Mutating a nanobody against a bacterial ASCH domain-containing protein

The target was a bacterial ASCH domain-containing protein: MNHLAIFTDSAIKDIFSGKKTIDSRFSLKRIPPFARVSSGDLVYIKKSGGKIMGQFKVKSVIFFDNLNEELFTKIKRDYNKYIKADKYFWNDHLESKYGTLMFISEVQPVLFPIYIEKRDRRPWVLLDDLKVVRHG

The starting nanobody, numbered sequentially rather than by an antibody scheme, was: QVQLQESGGGLVQAGGSLRLSCAASGFTVSTADMGWYRQAPGKEREFVAAIYSSGGTDYADSVKGRFTISRDNAKNTVYLQMNSLKPEDTAVYYCAAQEFRGGPLYNYWGQGTQVTVSS

The two are predicted to dock like this:
């Protein structure tokens, strides 16, 4: 399965430098990537504004169902050294019910910028084998 | 098997011109984004020019107006015409390609060709 996801500029920099090795997504509802991403999947790294910056392969994944504050705090404590998220991220997601940790591997930046003329505004999109992630 | 073979490098005096060629095999250049990077001694590899599958082009600011990238689909070859060369253009020039195949992005590099611009 291929995915297209929006990352902040700081997250992209940390992925390409190897500092961020886990991507974390939290939500109140059962939405992608929760229960929709598997080991071996590809994630295209999209910058806000429709520019594809690169890709990574999901090495492994951990799902959290029925998060509570205790478990959420434990996740932050145990994993934030790899997630590299700031305090605003953790505060904004404190009440989340679903969590997905994706271990990042095989990071590959693009060689030439890839612009998407029309973009999906969702922060995480599941892609079929249709190759819609190209300029033109 | 994908291969990119550069040619056309050499020694040229400042103000001179060279044309680099990148012959591709194992894929069709018109369906890929293609381009050139360069690396001077002691420096990081830097973007020079790109030609996208759409036919659009892009250039580094340092080469705009002097370099022209083009594509010959019949020969499966990409060119870099380099005019008004300066000593600061001295570098190894690498052909590069990127292509989506059923999802994954694939990147390919040539071995490089030396360009030396003497003052």
């Amino acid at each position: 399965m291929n995915h297209l996801a929006i990352f902040t500029d700081s997250a992209i920099k940390d992925i390409f430098s190897g500092k961020k090795t886990i991507d974390s997504r939290f939500s109140l509802k059962r939405i992608p990537p929760f229960a929709r991403v598997s080991s071996g999947d590809l994630v295209y790294i999209k910058k806000s504004g429709g520019k594809i910056m690169g890709q990574f392969k999901v090495k492994s994944v951990i799902f959290f169902d029925n998060l509570n504050e205790e478990l959420f705090t434990k996740i932050k404590r145990d994993y934030n050294k790899y997630i590299k998220a700031d305090k605003y991220f953790w505060n904004d997601h404190l009440e989340s019910k679903y969590g997905t940790l994706m271990f990042i591997s095989e990071v590959q930046p693009v060689l030439f910028p890839i612009y998407i003329e029309k973009r999906d505004r969702r922060p995480w999109v599941l892609l079929d084998d249709l190759k819609v992630v190209r300029h033109g | 098997q994908v291969q990119l073979q550069e040619s056309g490098g050499g020694l040229v005096q400042a103000g001179g011109s060279l044309r680099l060629s990148c012959a591709a095999s194992g894929f069709t250049v018109s369906t890929a984004d293609m381009g050139w990077y360069r690396q001077a001694p002691g420096k990081e590899r830097e973007f020079v020019a790109a030609i996208y599958s759409s036919g659009g082009t892009d250039y580094a600011d340092s080469v705009k107006g002097r370099f022209t990238i083009s594509r010959d689909n019949a020969k499966n070859t990409v060119y870099l015409q380099m005019n008004s060369l300066k000593p600061e253009d001295t570098a190894v020039y690498y052909c590069a390609a990127q292509e989506f195949r059923g999802g994954p992005l694939y990147n390919y590099w040539g071995q490089g060709t030396q360009v030396t611009v003497s003052s």

All structures and binding outcomes here were predicted by computation, not measured.

The first variant, Y52→W/G56→S, altered the binder's CDR2 loop, where Y52 rested against target F112 and G56 had no lasting contact. Against the starting design, it was predicted to be a better binder. W52 kept target F112, reached target Y115 and hydrogen-bonded to the backbone of target P113, while S56 stayed free. The broader ring may have helped, though neither mutation was tested alone. This variant became the reference, the best design so far and the base for further mutations.

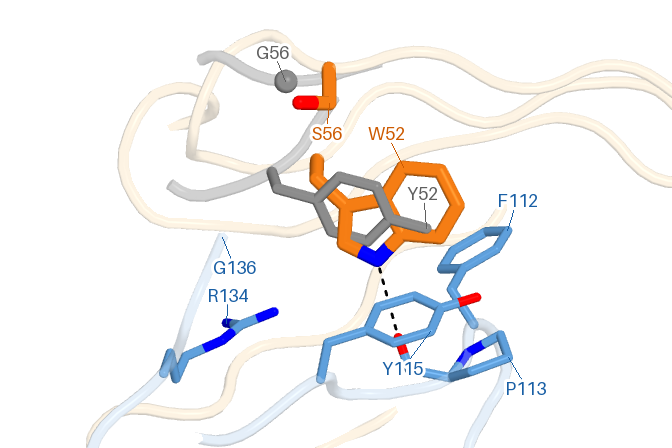
Y52→W/G56→S near target F112, P113 and Y115, with old side chains gray, new ones orange and target residues blue. The close-ups each come from a single predicted structure, whose polar contacts are dashed; some don't hold up in repeat predictions, and the text doesn't count them.

Q98→A/R101→I/N107→G changed CDR3. Q98 hydrogen-bonded to the target backbone at L111 and F112, N107 did so at target P109, and R101 had no steady partner. This binder was expected to bind far less avidly than the reference. No reliable bound arrangement emerged, perhaps because alanine and glycine lack the side-chain amides that made those bonds.

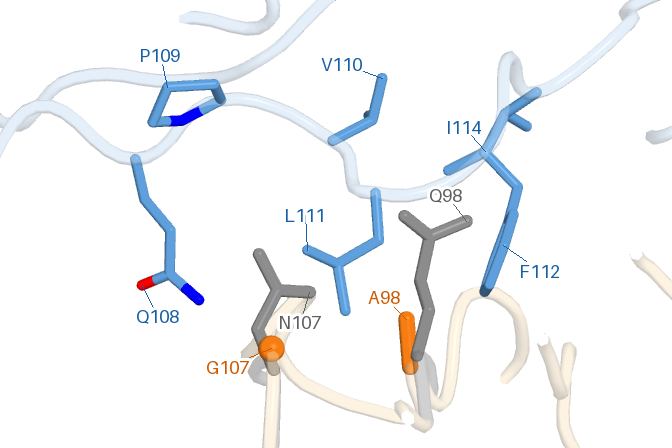
Q98→A/N107→G, overlaid on the earlier design's pose, near target P109, L111 and F112.

In P104→I/N107→L, the CDR3 proline had touched target L42, and the asparagine had bonded to target P109. The variant behaved in the model as a compromised binder. I104 only grazed target Y44. L107 lay against target Q108 and L111 without the hydrogen bond, and binder L105 lost its bond to target Q55. Either mutation could have loosened the loop.

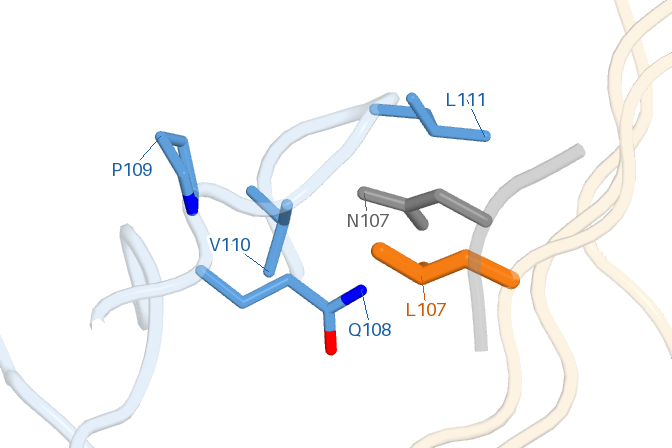
N107→L beside target Q108, P109 and L111.

Q98→S/Y106→R replaced the glutamine lying along target V110, L111, F112 and I114, and a CDR3 tyrosine that brushed target Q108. Carrying both, the binder was predicted to attach less firmly. S98 kept only the bond to target L111, and R106 remained peripheral. Serine was probably too short to do the glutamine's job.

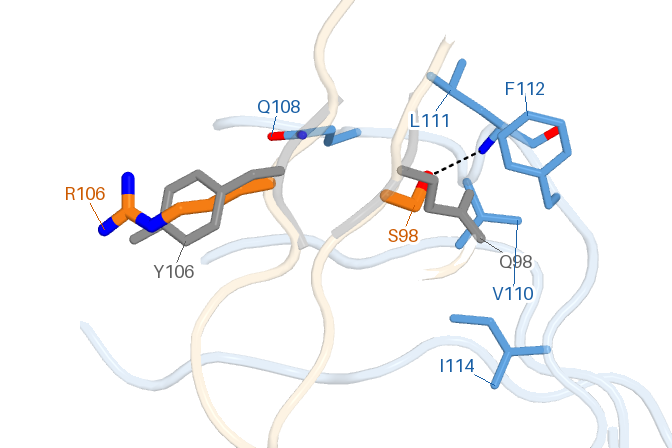
Q98→S/Y106→R with target Q108, L111 and F112.

W52→M/R101→K exchanged the ring touching target F112, P113 and Y115, along with the unengaged arginine. Computed binding resembled that of the reference, which stayed in place. M52 retained only target F112, which binder D33 in CDR1 now touched too, and K101 stayed free. The tryptophan's extra contacts therefore seemed dispensable.

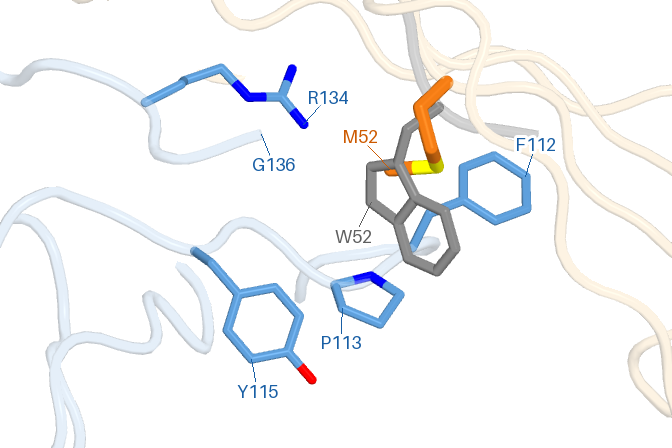
W52→M near target F112, P113 and Y115.

R101→F/L105→Q involved the same free arginine and a CDR3 leucine that leaned on target Q55 and V110, its backbone bonding to target Q55 and Q108. The pair was a predicted setback for binding. F101 found no partner. Q105 still met target Q55 and V110 but traded the bond to target Q108 for one to target P109, and binder F100 lost target V132. A nonpolar side chain may suit position 105 better.

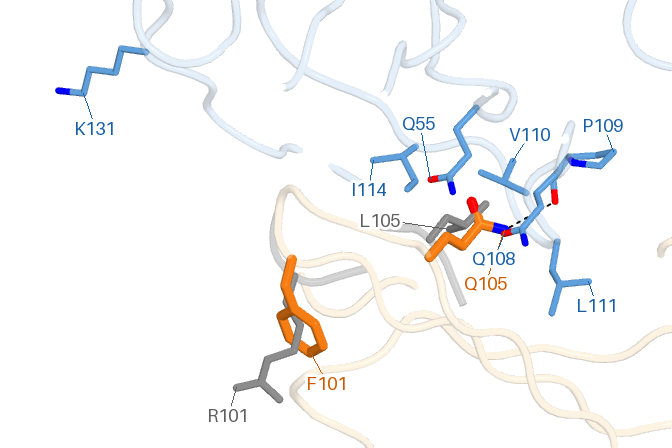
R101→F/L105→Q with target Q55, P109 and V110.

W52→L/Q98→S shrank both the ring against target F112 and the glutamine bonded to that residue's backbone. It was predicted to leave a poorer binder than the reference. L52 touched target H135 instead, while S98 met target F112 without any hydrogen bond. This echoed the earlier serine result, although the leucine may have shared the blame.

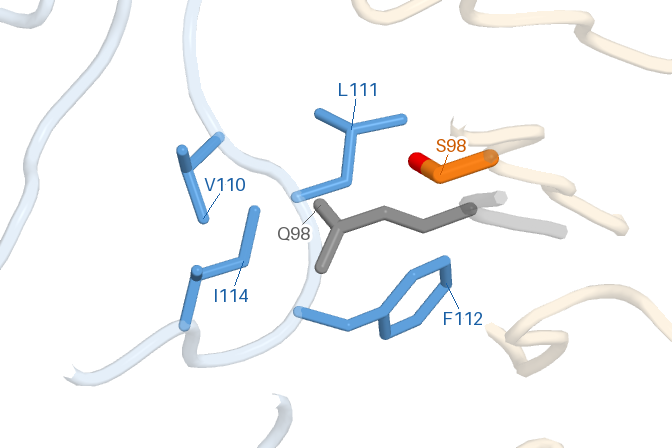
Q98→S beside target V110, L111, F112 and I114.

F100→W/G103→T added bulk to CDR3, where F100 sat against target Y44, I114 and V132 and the G103 backbone bonded to target Y44. The resulting binder was expected to bind less avidly than the reference. Both new residues kept the same partners, so the contacts did not explain the decline.

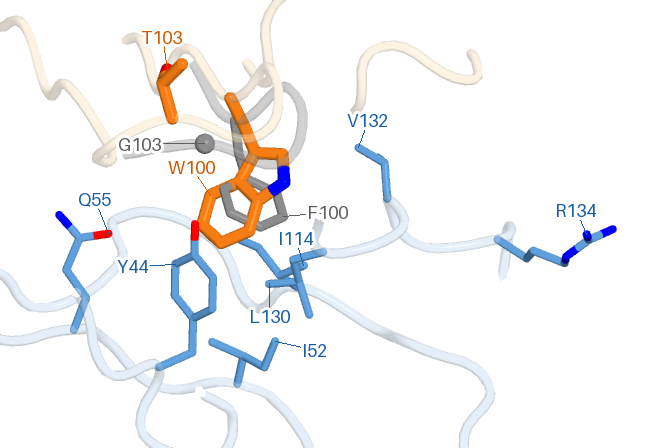
F100→W/G103→T near target Y44, I114 and V132.

F100→V/R101→Q/Y108→S replaced that phenylalanine, its free neighbor and a CDR3 tyrosine skimming target L111. In the model, this variant behaved as a binder equivalent to the reference and was not kept. V100 touched target L130 instead, Q101 stayed free and S108 remained marginal. Position 100 apparently did not need an aromatic ring.

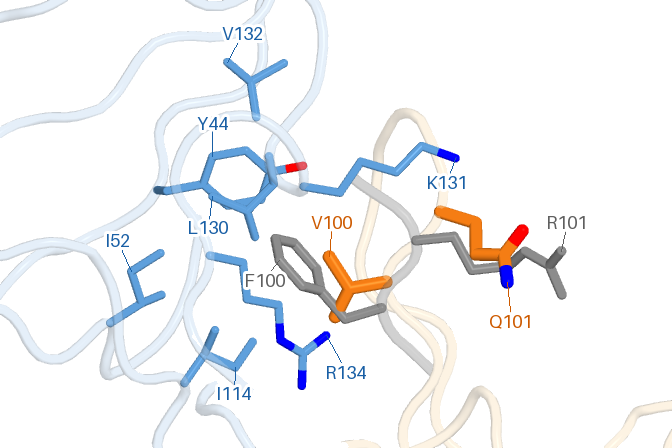
F100→V/R101→Q with target Y44, I114 and L130.

W52→G/S54→K/G102→S removed the ring against target F112 and changed a CDR2 serine touching target G136 and a CDR3 glycine bonded to target Y44. With these mutations, the binder was predicted to attach less firmly. G52 scarcely reached target G136, while the backbones of K54 and S102 bonded to target G136 and N2, respectively. Binder L105 lost its bond to target Q108. The new bonds probably could not make up for the missing ring.

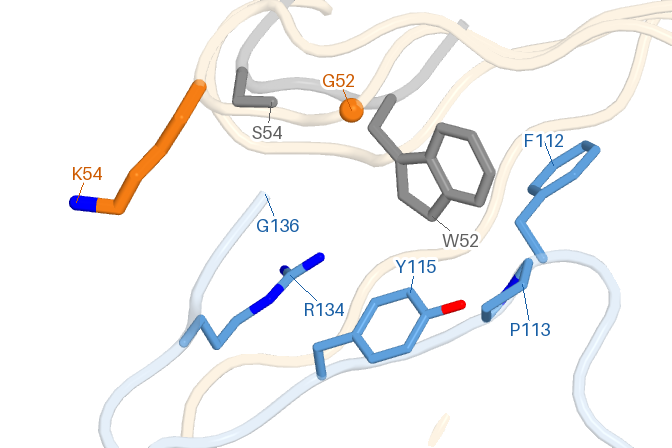
W52→G/S54→K near target F112, P113 and G136.

W52→Y/D58→N/P104→L restored tyrosine beside target F112, neutralized an unengaged CDR2 aspartate and replaced the proline on target L42. Predicted binding surpassed that of the reference. Y52 touched target F112, P113 and G136, keeping the backbone bond. L104 stayed on target L42, N58 was free, and binder G103 gained a bond to target Q55 as other CDR3 contacts shifted. Removing proline may have let the loop settle, but no mutation could be singled out. This became the reference.

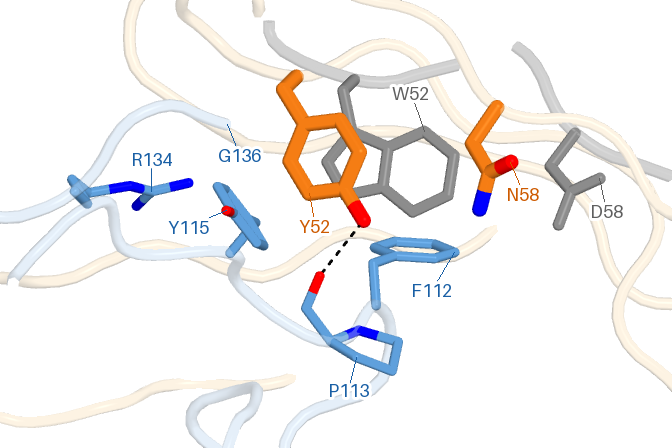
W52→Y/D58→N with target F112, P113 and G136.

Y52→R/S56→G/F100→Y changed that tyrosine on target F112, a free serine, and the phenylalanine now against target Y44, I114 and L130. Together they were a large setback for predicted binding. The complex could not be modelled with confidence. A charge beside the nonpolar ring of target F112 was one plausible cause.

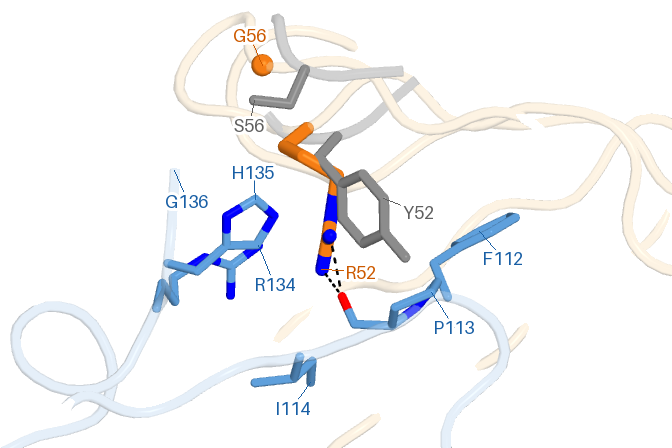
Y52→R/S56→G near target F112, P113 and R134.

F100→I/Y106→K replaced the same phenylalanine on target Y44, I114 and L130, and a tyrosine with no stable contact. Against the reference, the pair was predicted to yield a better binder. I100 touched only target I114, and K106 stayed free. Binder D33 traded a salt bridge with target R134 for contact with target F112, binder L105 reached target G54, and binder Y52 lost its hydrogen bond. The gain may have come from this wider repacking. Both mutations entered the reference.

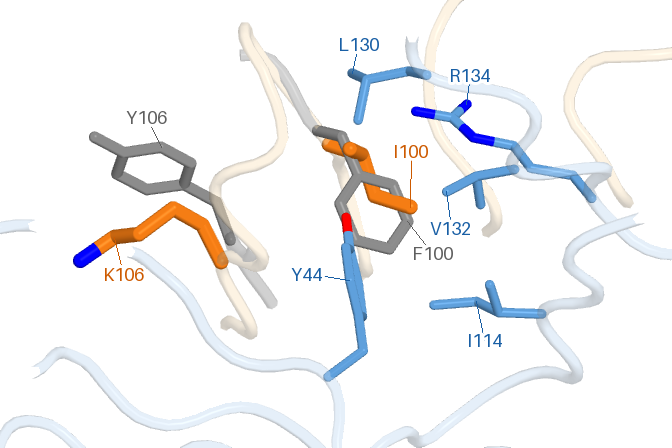
F100→I/Y106→K with target Y44, I114 and R134.

I100→F/K106→Y/N107→L reversed those mutations and replaced the asparagine that bonded to target P109 and touched target L111. This binder was expected to bind much less avidly than the reference. F100 regained target Y44, Y106 stayed free, and L107 met target Q108 and L111 without a hydrogen bond. The drop exceeded the gain being undone, suggesting that the asparagine mattered in its own right.

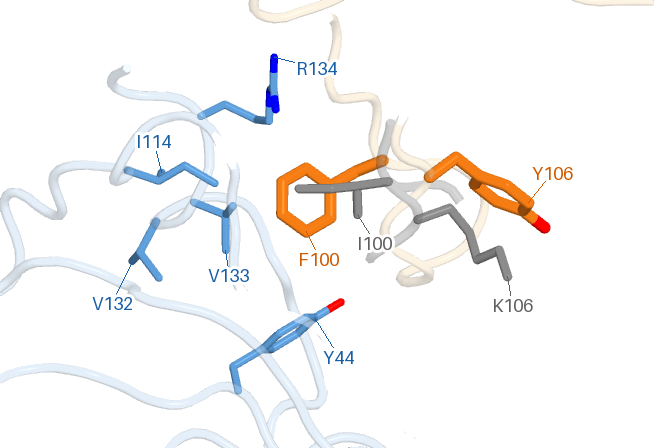
I100→F/K106→Y near target Y44 and I114.

Q98→M/I100→V swapped the glutamine bonded to target L111 and F112 and shortened the isoleucine on target I114. The modelled variant behaved as a compromised binder. M98 lay along target V110, L111, F112 and I114 but made no hydrogen bonds, and V100 shifted to target R134. Nonpolar contact seemed a poor substitute for the amide, though valine may also have contributed.

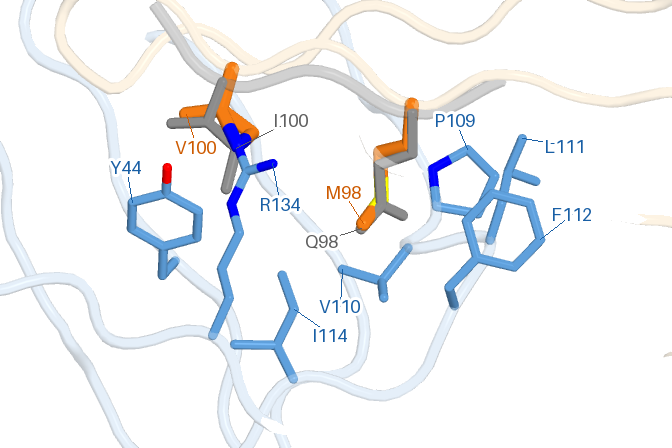
Q98→M/I100→V with target L111, F112, I114 and R134.

Q98→S/N107→G removed both amides that held the target backbone at P109, L111 and F112. Carrying this pair, the binder was predicted to attach far less firmly. S98 and G107 made only glancing contact with that stretch, presumably because neither had the reach of the residue it replaced.

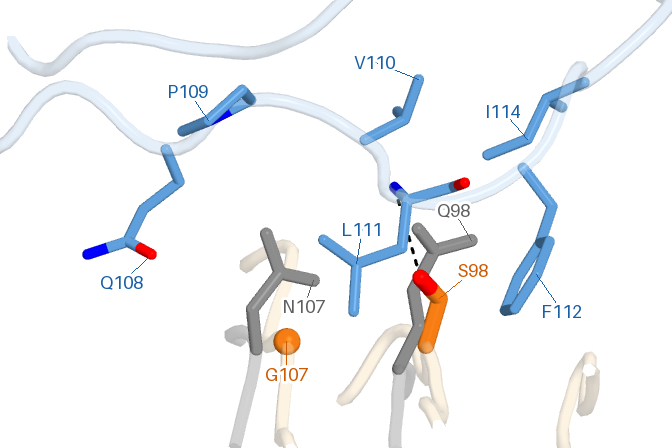
Q98→S/N107→G beside target P109, L111 and F112.

S53→W/G103→M enlarged a free CDR2 serine and the glycine whose backbone bonded to target Y44 and Q55. Computed binding resembled that of the reference, which was retained. W53 met target R134 and bonded to the backbone of target H135. M103 kept the glycine's bonds and nestled against target N2, Y44, L127 and V132. Why the added contact brought no gain was unclear.

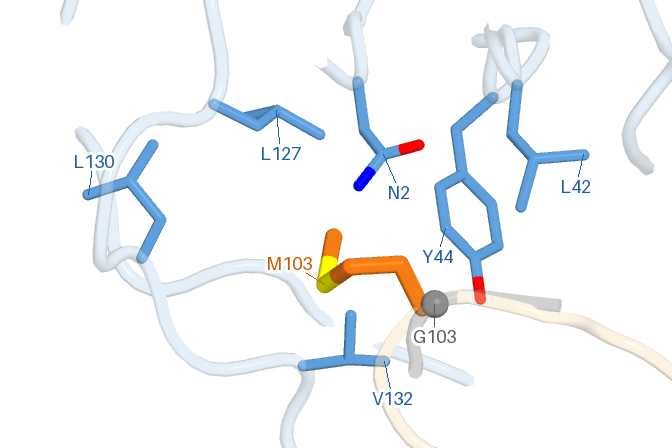
G103→M near target N2, Y44, L127 and V132.

A50→K/Q98→L changed a CDR2 alanine touching target F112 and the glutamine bonded to target L111 and F112. The combination was a major setback for predicted binding. K50 still touched target F112, and L98 met target V110, F112 and I114 without hydrogen bonds. Binder Y52 lost target F112, and binder I100 lost target I114. Crowding by lysine and the missing amide were both plausible causes, despite new polar contacts elsewhere.

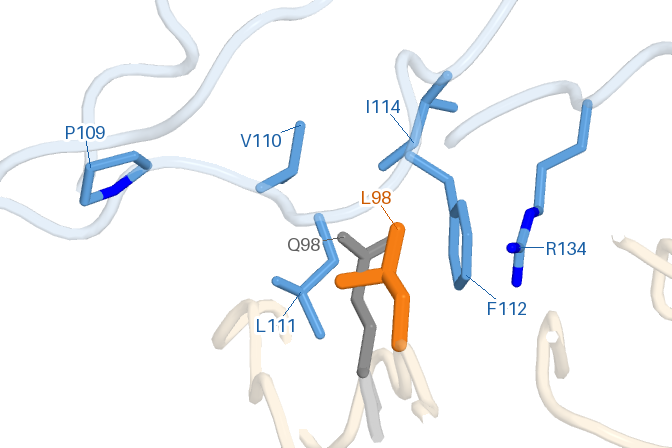
Q98→L beside target V110, F112 and I114.

The best design overall came from the F100→I/Y106→K variant. It differed from the start by G56→S/D58→N/F100→I/P104→L/Y106→K and was predicted to bind far better, with a confidently modelled interface.

Its sequence was: QVQLQESGGGLVQAGGSLRLSCAASGFTVSTADMGWYRQAPGKEREFVAAIYSSGSTNYADSVKGRFTISRDNAKNTVYLQMNSLKPEDTAVYYCAAQEIRGGLLKNYWGQGTQVTVSS

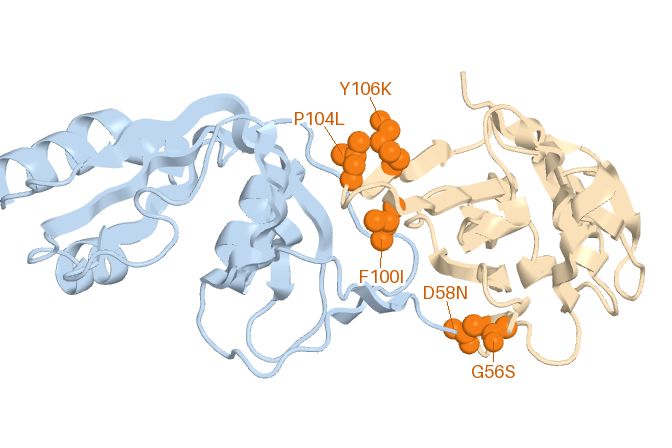
The whole final complex, with the target pale blue, the binder pale orange and side chains that differ from the start as orange spheres.

The predictions favored a binder that surrounded the nonpolar side chains of the target's Q108–P113 loop while hydrogen-bonding to its backbone. Binder D33, A50, Y52 and A96, with framework Y37 and F47, enclosed target F112, while framework Y37 and W109 held target L111. The clearest preference was for amides at binder Q98 and N107: every variant replacing either fared worse, whether the substitute was small or nonpolar, though each carried other mutations too.

Elsewhere on the binder, the predictions favored a sizeable uncharged residue at 52 that stayed on target F112, such as tyrosine, tryptophan or methionine. The best combination placed aliphatic I100, L104 and L105 against target I114, L42 and V110, respectively, with the CDR3 backbone bonding to target Y44 and Q55. The modelled results argued against positive charges at binder 50 or 52, against stripping the side chain from 52, and above all against giving up hydrogen bonds at 98 and 107 for extra nonpolar contact.